Side-chain swaps in a minibinder against a bacterial immunity protein

The target was a bacterial Immunity protein 63 domain-containing protein, and the sequence used may represent just one domain of it.

Target sequence: MNALQKRLAQIGTEPHENGLCDGIVYEDTEDQCYWIYNHYSYCEWLKHYMMHYAGLSREEATEKLAQNSLFATPPKDIEALFCITHELTYHNAMEIAKGDMYWKDGTPSDTNGFQEEHDVWYRQTKEKYHLNEEYEILSFEEILKLN

Starting minibinder, 92 residues: MTKEELASFLEEIIDKIEKKDPDMSFLRDAIEDDEFHDSLGRLIKDNEFLQAILTKRLFEYLAGVLNQSESEQKKSVRFLKMLVRKVLALPN

Folding the sequences together gives this model.
Amino acid sequence: MNALQKRLAQIGTEPHENGLCDGIVYEDTEDQCYWIYNHYSYCEWLKHYMMHYAGLSREEATEKLAQNSLFATPPKDIEALFCITHELTYHNAMEIAKGDMYWKDGTPSDTNGFQEEHDVWYRQTKEKYHLNEEYEILSFEEILKLN
Amino acid sequence: MTKEELASFLEEIIDKIEKKDPDMSFLRDAIEDDEFHDSLGRLIKDNEFLQAILTKRLFEYLAGVLNQSESEQKKSVRFLKMLVRKVLALPN
Repeated sequence: MNALQKRLAQIGTEPHENGLCDGIVYEDTEDQCYWIYNHYSYCEWLKHYMMHYAGLSREEATEKLAQNSLFATPPKDIEALFCITHELTYHNAMEIAKGDMYWKDGTPSDTNGFQEEHDVWYRQTKEKYHLNEEYEILSFEEILKLN
Repeated sequence: MTKEELASFLEEIIDKIEKKDPDMSFLRDAIEDDEFHDSLGRLIKDNEFLQAILTKRLFEYLAGVLNQSESEQKKSVRFLKMLVRKVLALPN
């Protein structure tokens, strides 16, 4: 079993009750790496960000997320994945919860100014709810070294 | 601006991140430069992917990216490397 297969087993790739999966693999042959997209966990993260930073209830966060088709299915290819992942999960969540240009009232548009608080919350939330990271990058070199 | 100049600009951001150099003044200057944004717009006018990605908001985020975790910084570097390839693939 190579390192990619071992990591996917640790992530857990079986569909969750809502039909979403973690461990969706995209190959970037130009940079010689795999991107592992954790679609189920990403959607859970969006809801937790909306609850924690936008003050939504779980029910409100779930409803807001369901209205956004961008996260309903996995991206078709790695370029579509980059369009999702180039923004912080915080930003995507705030945009879903509060709408376009939500930062114009003074709400932070990124986590740069409160990164230490964010990292504590992120770690605690990840452990409490048994979430994977939103996505992971695993180089071909790392795979060969770990085998 | 030429595609090579944009690629070099993106590569400088990568270099600053990899070296942990917090001096992003070149990037902050570009963010506030209307001619930078106008010339960028002309270079990428026919590429919807790059138009969606190379926004003022992205550059503002990148200017503070060293405040992010090591994991996030590595992800940003990988993303920027992909952008460099897409920029260099633009027609002359």

The site on the target combined a helical stretch bearing Phe82, Cys83 and His86 with strand residues such as Trp35, Tyr135 and Ile137. Loops supplied Leu88, Thr111 and Asn112, and the acidic groups included Glu30, Glu79 and Glu87. The binder met this surface with its fourth, fifth and sixth helices and one loop. All structures and binding outcomes described here were computed, and none was measured. Each mutant was compared with its parent, the best design up to that point.

The first mutant, Lys75Tyr, was predicted to weaken binding greatly. From the binder's sixth helix, the lysine had lain against target Tyr135 and Ile137 and hydrogen-bonded to the Tyr135 backbone. The mutant could not be placed reliably on the target, perhaps because a large, rigid ring fitted poorly where a flexible chain had been.

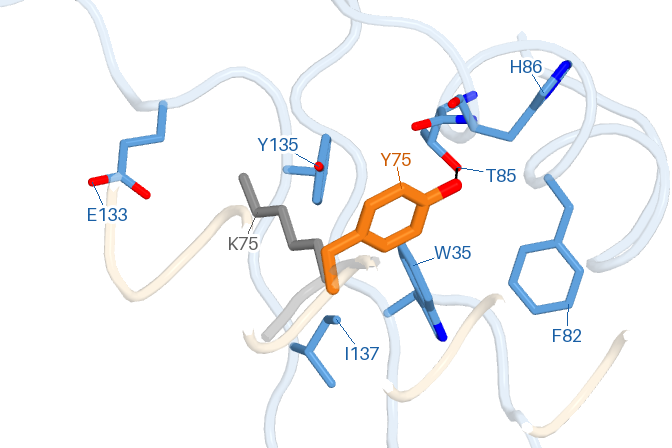
Lys75Tyr is shown near target Trp35, Tyr135 and Ile137, with the old side chain gray, the new one orange and target residues blue. These views use one predicted model apiece and draw its polar contacts as dashes; the discussion ignores those that don't recur across predictions.

For Gly64Gln, in the fifth helix, the predicted effect was negative. Glycine had only grazed target Asn112, and glutamine left the binding mode uncertain. There may have been little room for a side chain beside that target loop.

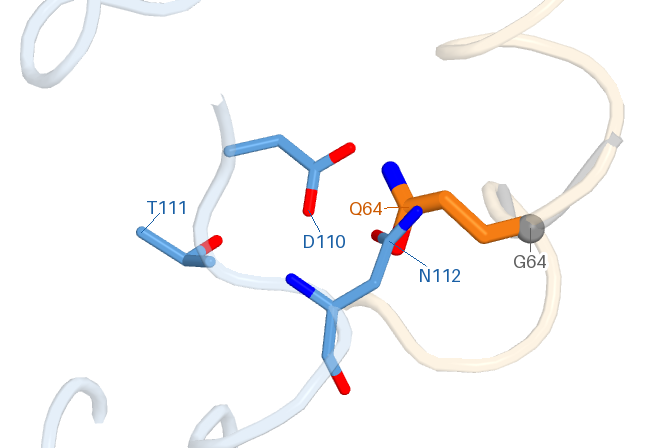
Gly64Gln is laid onto the parent's pose beside target Asp110, Thr111 and Asn112.

Leu58Phe left predicted binding about the same. The fifth-helix leucine had scarcely reached target His86, whereas the phenyl ring rested against it. The closer contact brought no evident benefit, and leucine stayed.

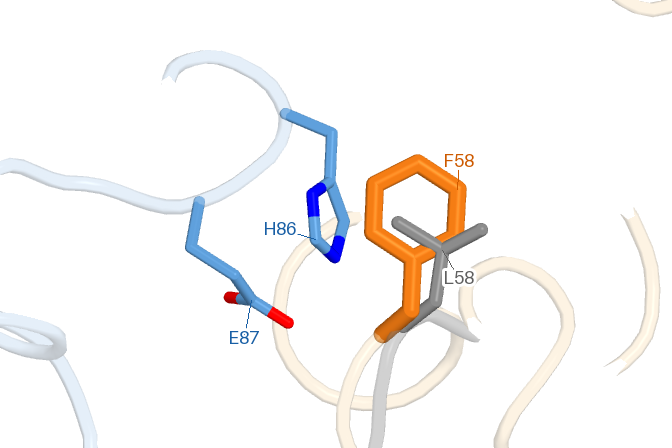
Leu58Phe is shown with target His86 and Glu87.

Arg57Ala, next door, was predicted to weaken binding. Arginine had formed a salt bridge with target Glu87, leaned on His91 and Trp103, and hydrogen-bonded to the Ser109 backbone. A methyl group has neither the reach nor the charge for that work, and no dependable complex emerged.

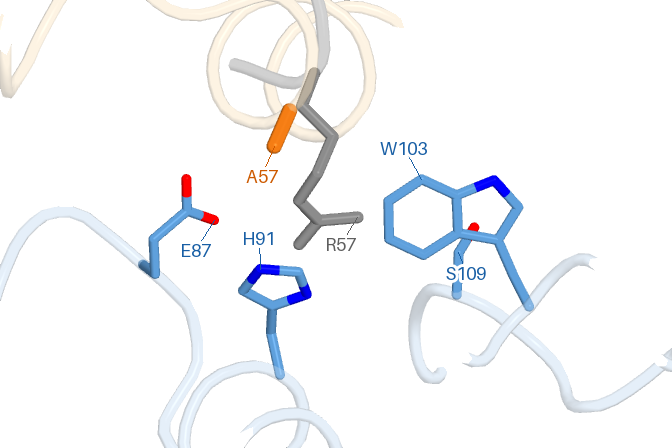
Arg57Ala appears among target Glu87, His91, Trp103 and Ser109.

The predicted effect of Lys75Phe was strongly negative. As with tyrosine, the lysine's contacts with target Tyr135 and Ile137 gave way to an uncertain placement. The shared result pointed to the six-membered ring, more than the tyrosine hydroxyl, as the likely difficulty.

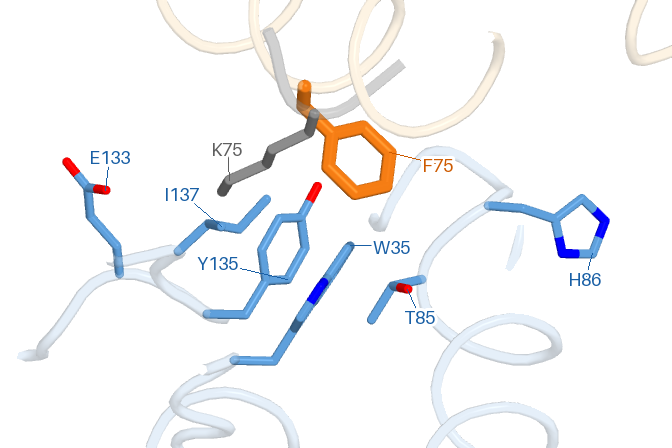
Lys75Phe is shown near target Trp35, Tyr135 and Ile137.

Gln68Asp was predicted to weaken binding sharply. This binder loop glutamine had touched target Leu88 while hydrogen-bonding to Thr111, Asn112 and Gln115. Aspartate is shorter, charged and unable to donate hydrogen bonds, so it probably could not sustain that network; its own contacts could not be assigned with confidence.

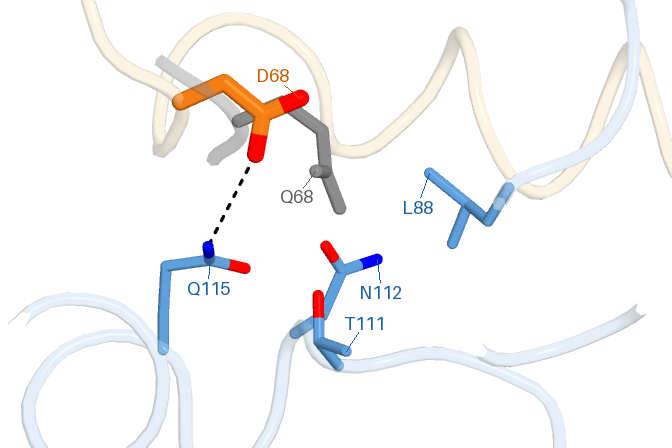
Gln68Asp appears with target Leu88, Thr111, Asn112 and Gln115.

Glu72Asp, in the sixth helix, had a negative predicted effect. Glutamate had rested on target Leu88, while the mutant gave no trustworthy arrangement. Since the swap preserved the charge and removed one methylene, reach or helix stability may have mattered.

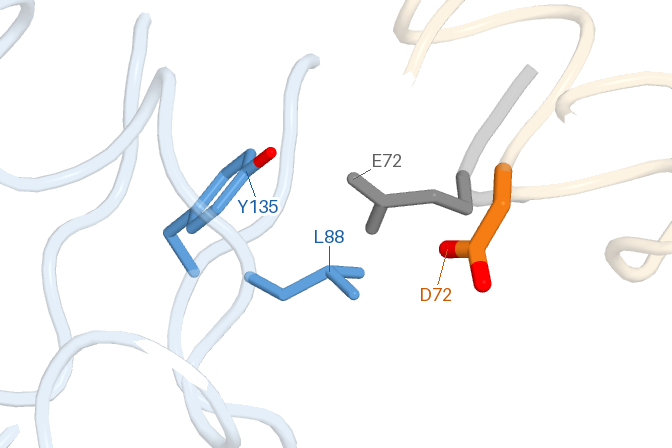
Glu72Asp is shown beside target Leu88 and Tyr135.

Gln68Ser was also predicted to weaken binding. Serine can donate and accept hydrogen bonds, but was presumably too short to link target Thr111, Asn112 and Gln115 as glutamine had. The docking was again uncertain, and the starting design remained the parent.

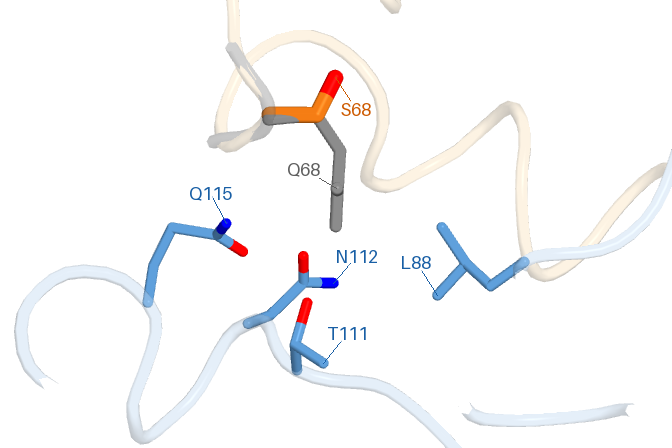
Gln68Ser is drawn with target Leu88, Thr111, Asn112 and Gln115.

Arg78Tyr was predicted to strengthen binding greatly, and this mutant became the parent. The sixth-helix arginine had lain on target Trp35, whereas tyrosine settled against Cys33 and Ile137, a largely nonpolar strand surface that plausibly suited a ring better than a charge. Elsewhere, binder Ser71 gained a hydrogen bond to target Glu133, and binder Lys74 one to the target Ile137 backbone, while binder Glu72 left target Leu88.

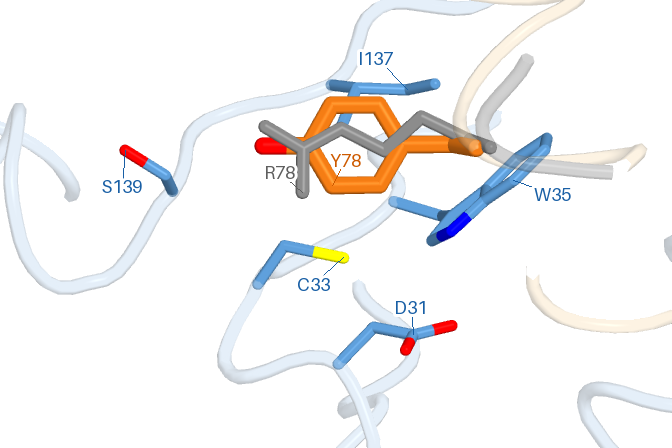
Arg78Tyr is shown near target Cys33, Trp35 and Ile137.

Glu60His made little difference to predicted binding and was not kept. Both side chains merely brushed target Asn112 from the fifth helix, suggesting a peripheral position.

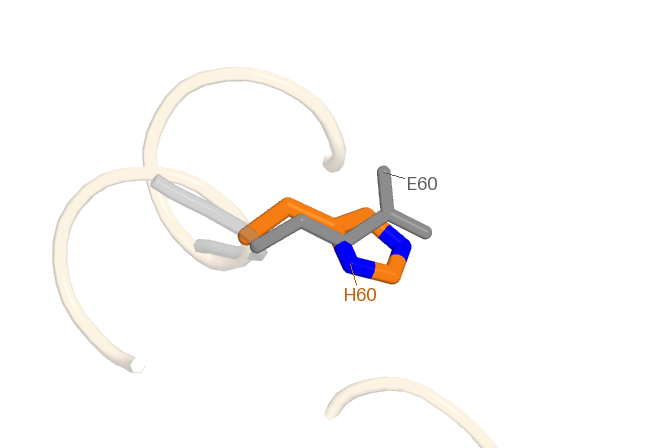
Glu60His is shown with no target residue near enough to draw.

The predicted effect of Lys75His was neutral. In this parent, lysine had paired with target Glu133 besides contacting Tyr135 and Ile137. Histidine instead nestled among target Trp35, Thr85, His86 and Tyr135, hydrogen-bonding to the side chain and backbone of Thr85. Binder Glu72 also gained a hydrogen bond to target Tyr135. The small polar ring apparently repaid what it lost, although the larger rings had been tried in a different parent. Lysine was retained.

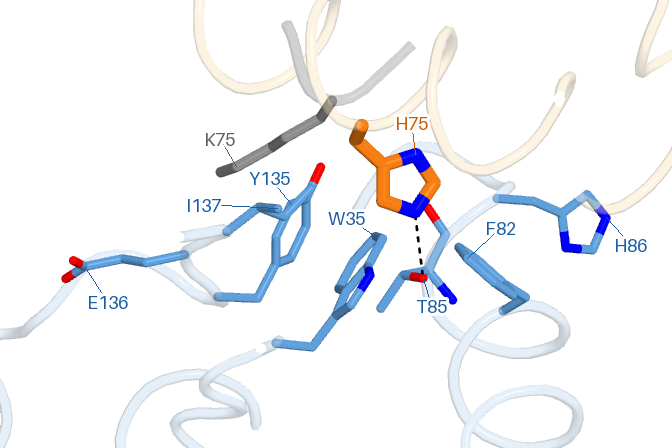
Lys75His appears among target Trp35, Thr85, His86 and Tyr135.

Phe79Ile had a positive predicted effect and was carried forward. In the parent, this sixth-helix phenylalanine had engaged only target His86; isoleucine reached Trp35 and Phe82 as well. A compact, branched side chain seemed to fit better among those target rings. Binder Glu72 regained target Leu88 and hydrogen-bonded to Tyr135. Binder Lys75 met target Trp35 while releasing Glu133 and the Tyr135 backbone, and binder Ser71 lost its hydrogen bond.

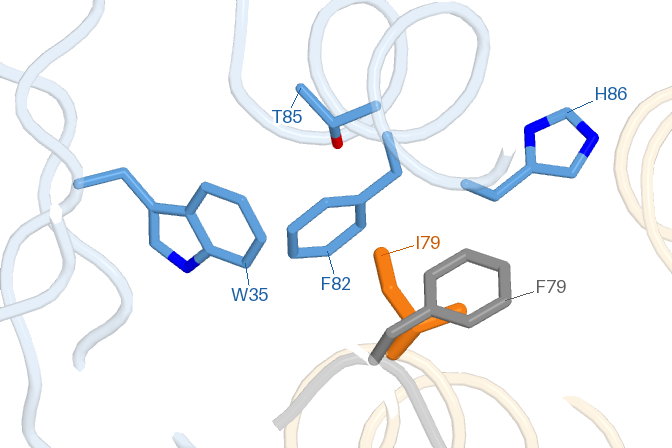
Phe79Ile is shown with target Trp35, Phe82, Thr85 and His86.

Glu72Ile was predicted to weaken binding. Glutamate had touched target Leu88 and hydrogen-bonded to Tyr135, but isoleucine held no lasting contact, and the neighboring binder lysines lost or exchanged partners. Together with the aspartate result, this suggested a need for both length and a polar tip.

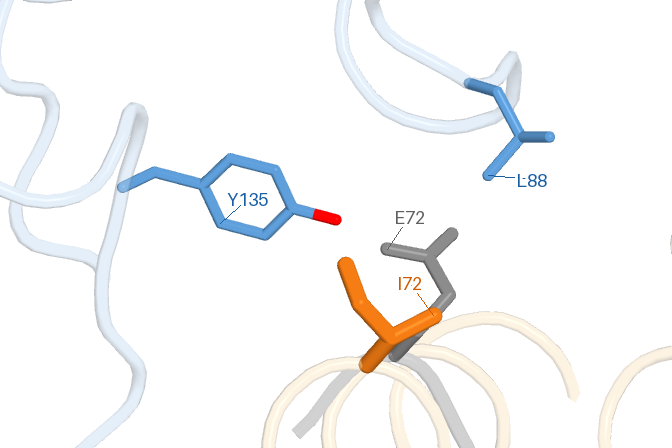
Glu72Ile appears beside target Leu88 and Tyr135.

For Lys74Glu, also in the sixth helix, the predicted effect was strongly negative. Lysine had lain along target Ile137, hydrogen-bonded to its backbone and formed a salt bridge with Glu142. Glutamate found no stable partner, plausibly because it could not donate that bond and was repelled by the target acid. Binder Glu72 also lost its hold on target Leu88 and Tyr135.

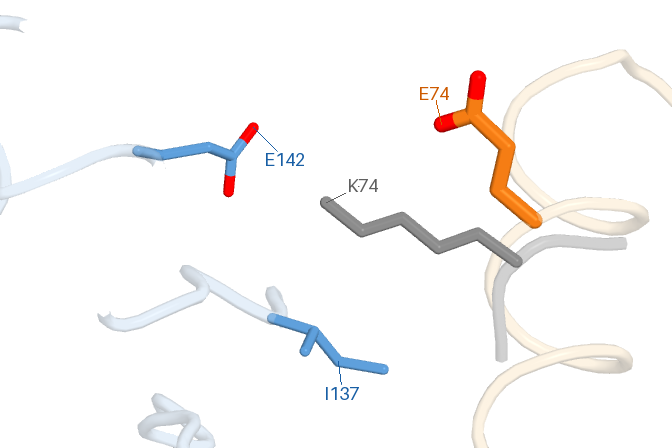
Lys74Glu is drawn with target Ile137 and Glu142.

Arg85Glu, farther along the same helix, was predicted to weaken binding. Arginine had made salt bridges with target Asp28 and Asp31. Glutamate still touched target Glu30 but put a negative charge close to it and to Asp31, probably turning attraction into repulsion.

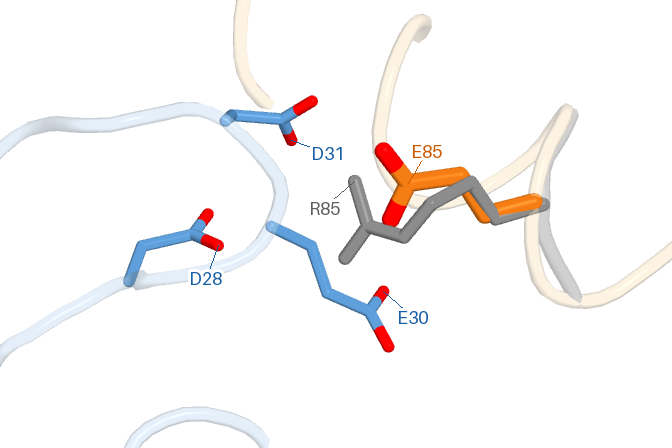
Arg85Glu is shown with target Asp28, Glu30 and Asp31.

Leu58Tyr was predicted to strengthen binding and passed into the parent. Tyrosine lay against target His86, which leucine had hardly reached, and binder Met82 gained contact with target Ile78. Ring-to-ring packing may have helped, but it was not a full explanation, since phenylalanine had made that contact in the starting design without benefit.

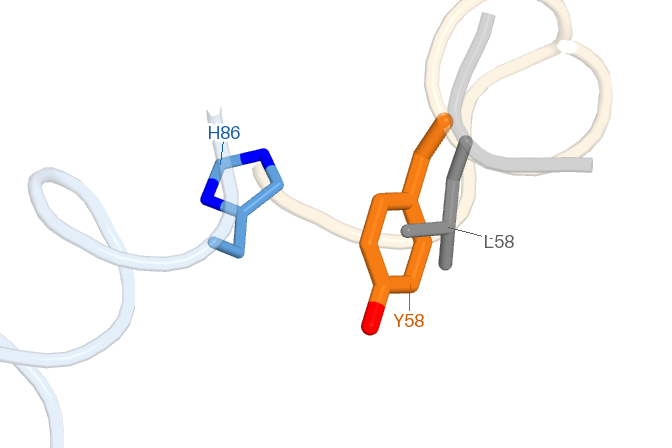
Leu58Tyr appears next to target His86.

The predicted effect of Met82Phe was positive, and the swap was kept. From the sixth helix, methionine had contacted target Ile78 and Phe82. The new ring held both and added target Glu79, probably covering this helical patch more fully with a less flexible side chain. Binder Tyr78 lost a contact with target Asp31.

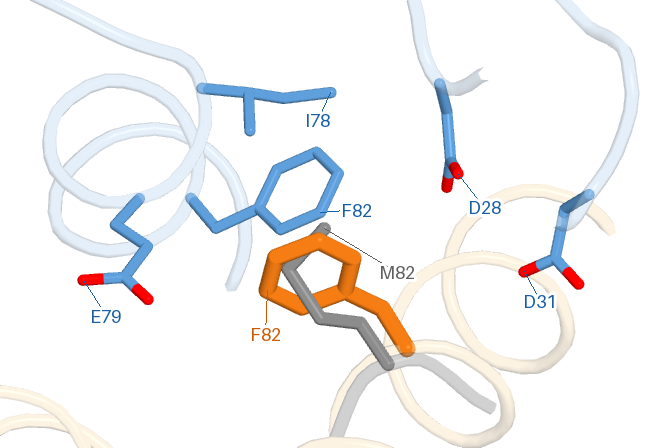
Met82Phe in the binder is shown near target Ile78, Glu79 and Phe82.

With Tyr58Phe, predicted binding was essentially unchanged. Either ring rested on target His86, while binder Lys74 gained contacts with target Ile137 and binder Lys75 lost its packing against target Thr85. The hydroxyl thus seemed dispensable in this parent, and the value of a ring here may have depended on the surrounding swaps. Tyrosine stayed.

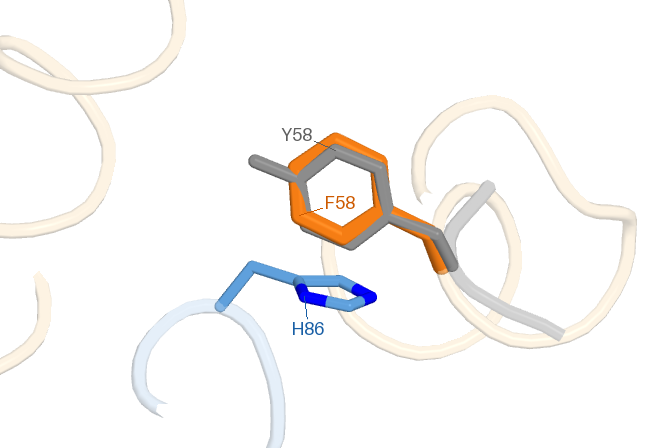
Tyr58Phe is drawn beside target His86.

Ala52Thr, in the fourth helix, had a neutral predicted effect and was not adopted. Alanine had skimmed target Cys83 and His86; threonine sat against Cys83, and binder Lys74 picked up target Ile137. The added contacts brought no clear advantage.

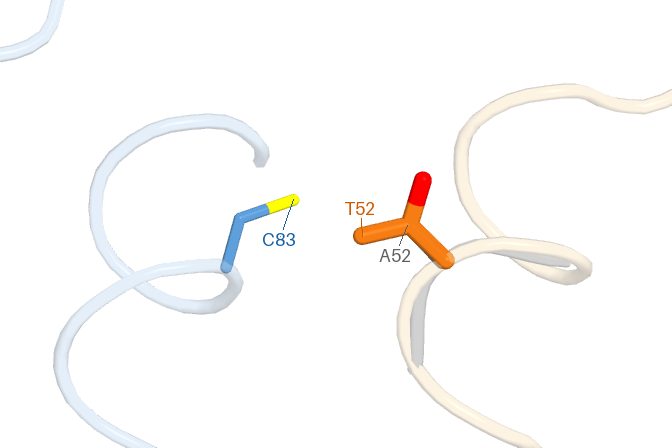
Ala52Thr is shown with target Cys83.

The best design of the series carried Leu58Tyr, Arg78Tyr, Phe79Ile and Met82Phe. It was predicted to bind far better than the start, and its interface was modelled with confidence.

Final sequence: MTKEELASFLEEIIDKIEKKDPDMSFLRDAIEDDEFHDSLGRLIKDNEFLQAILTKRYFEYLAGVLNQSESEQKKSVYILKFLVRKVLALPN

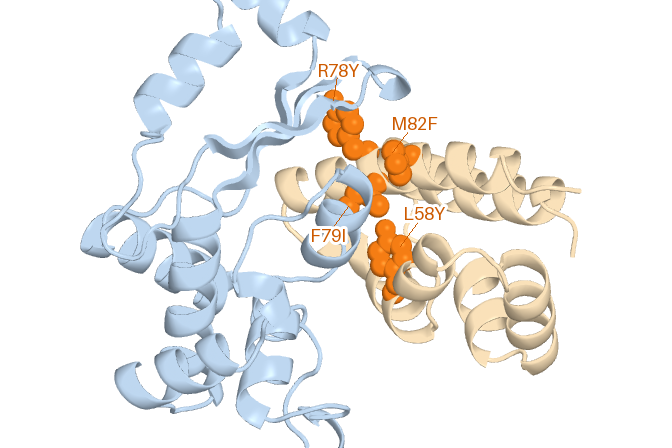
The final complex is shown with the target pale blue, the binder pale orange and the side chains that differ from the start as orange spheres.

Overall, the predictions favored well-fitted packing along the binder's sixth helix: tyrosine at 78 against target Cys33 and Ile137, a branched aliphatic residue at 79 among target Trp35, Phe82 and His86, and a phenyl ring at 82 over target Ile78, Glu79 and Phe82. In that setting, either tyrosine or phenylalanine at binder position 58 suited target His86. Binder Phe49 and Ile53 covered the same target helix but were never varied.

Around this core, the predictions favored long polar side chains on the binder: Arg57, Lys74 and Arg85 near target acids, Gln68 for hydrogen bonds to target Thr111, Asn112 and Gln115, and Glu72 beside target Leu88 and Tyr135. Binder position 75 accepted lysine or histidine, and the swaps at 52 and 60 mattered little. The predictions disfavored negative charge at 74 or 85, shorter side chains at 57, 68 or 72, phenylalanine or tyrosine at 75, and glutamine in place of Gly64.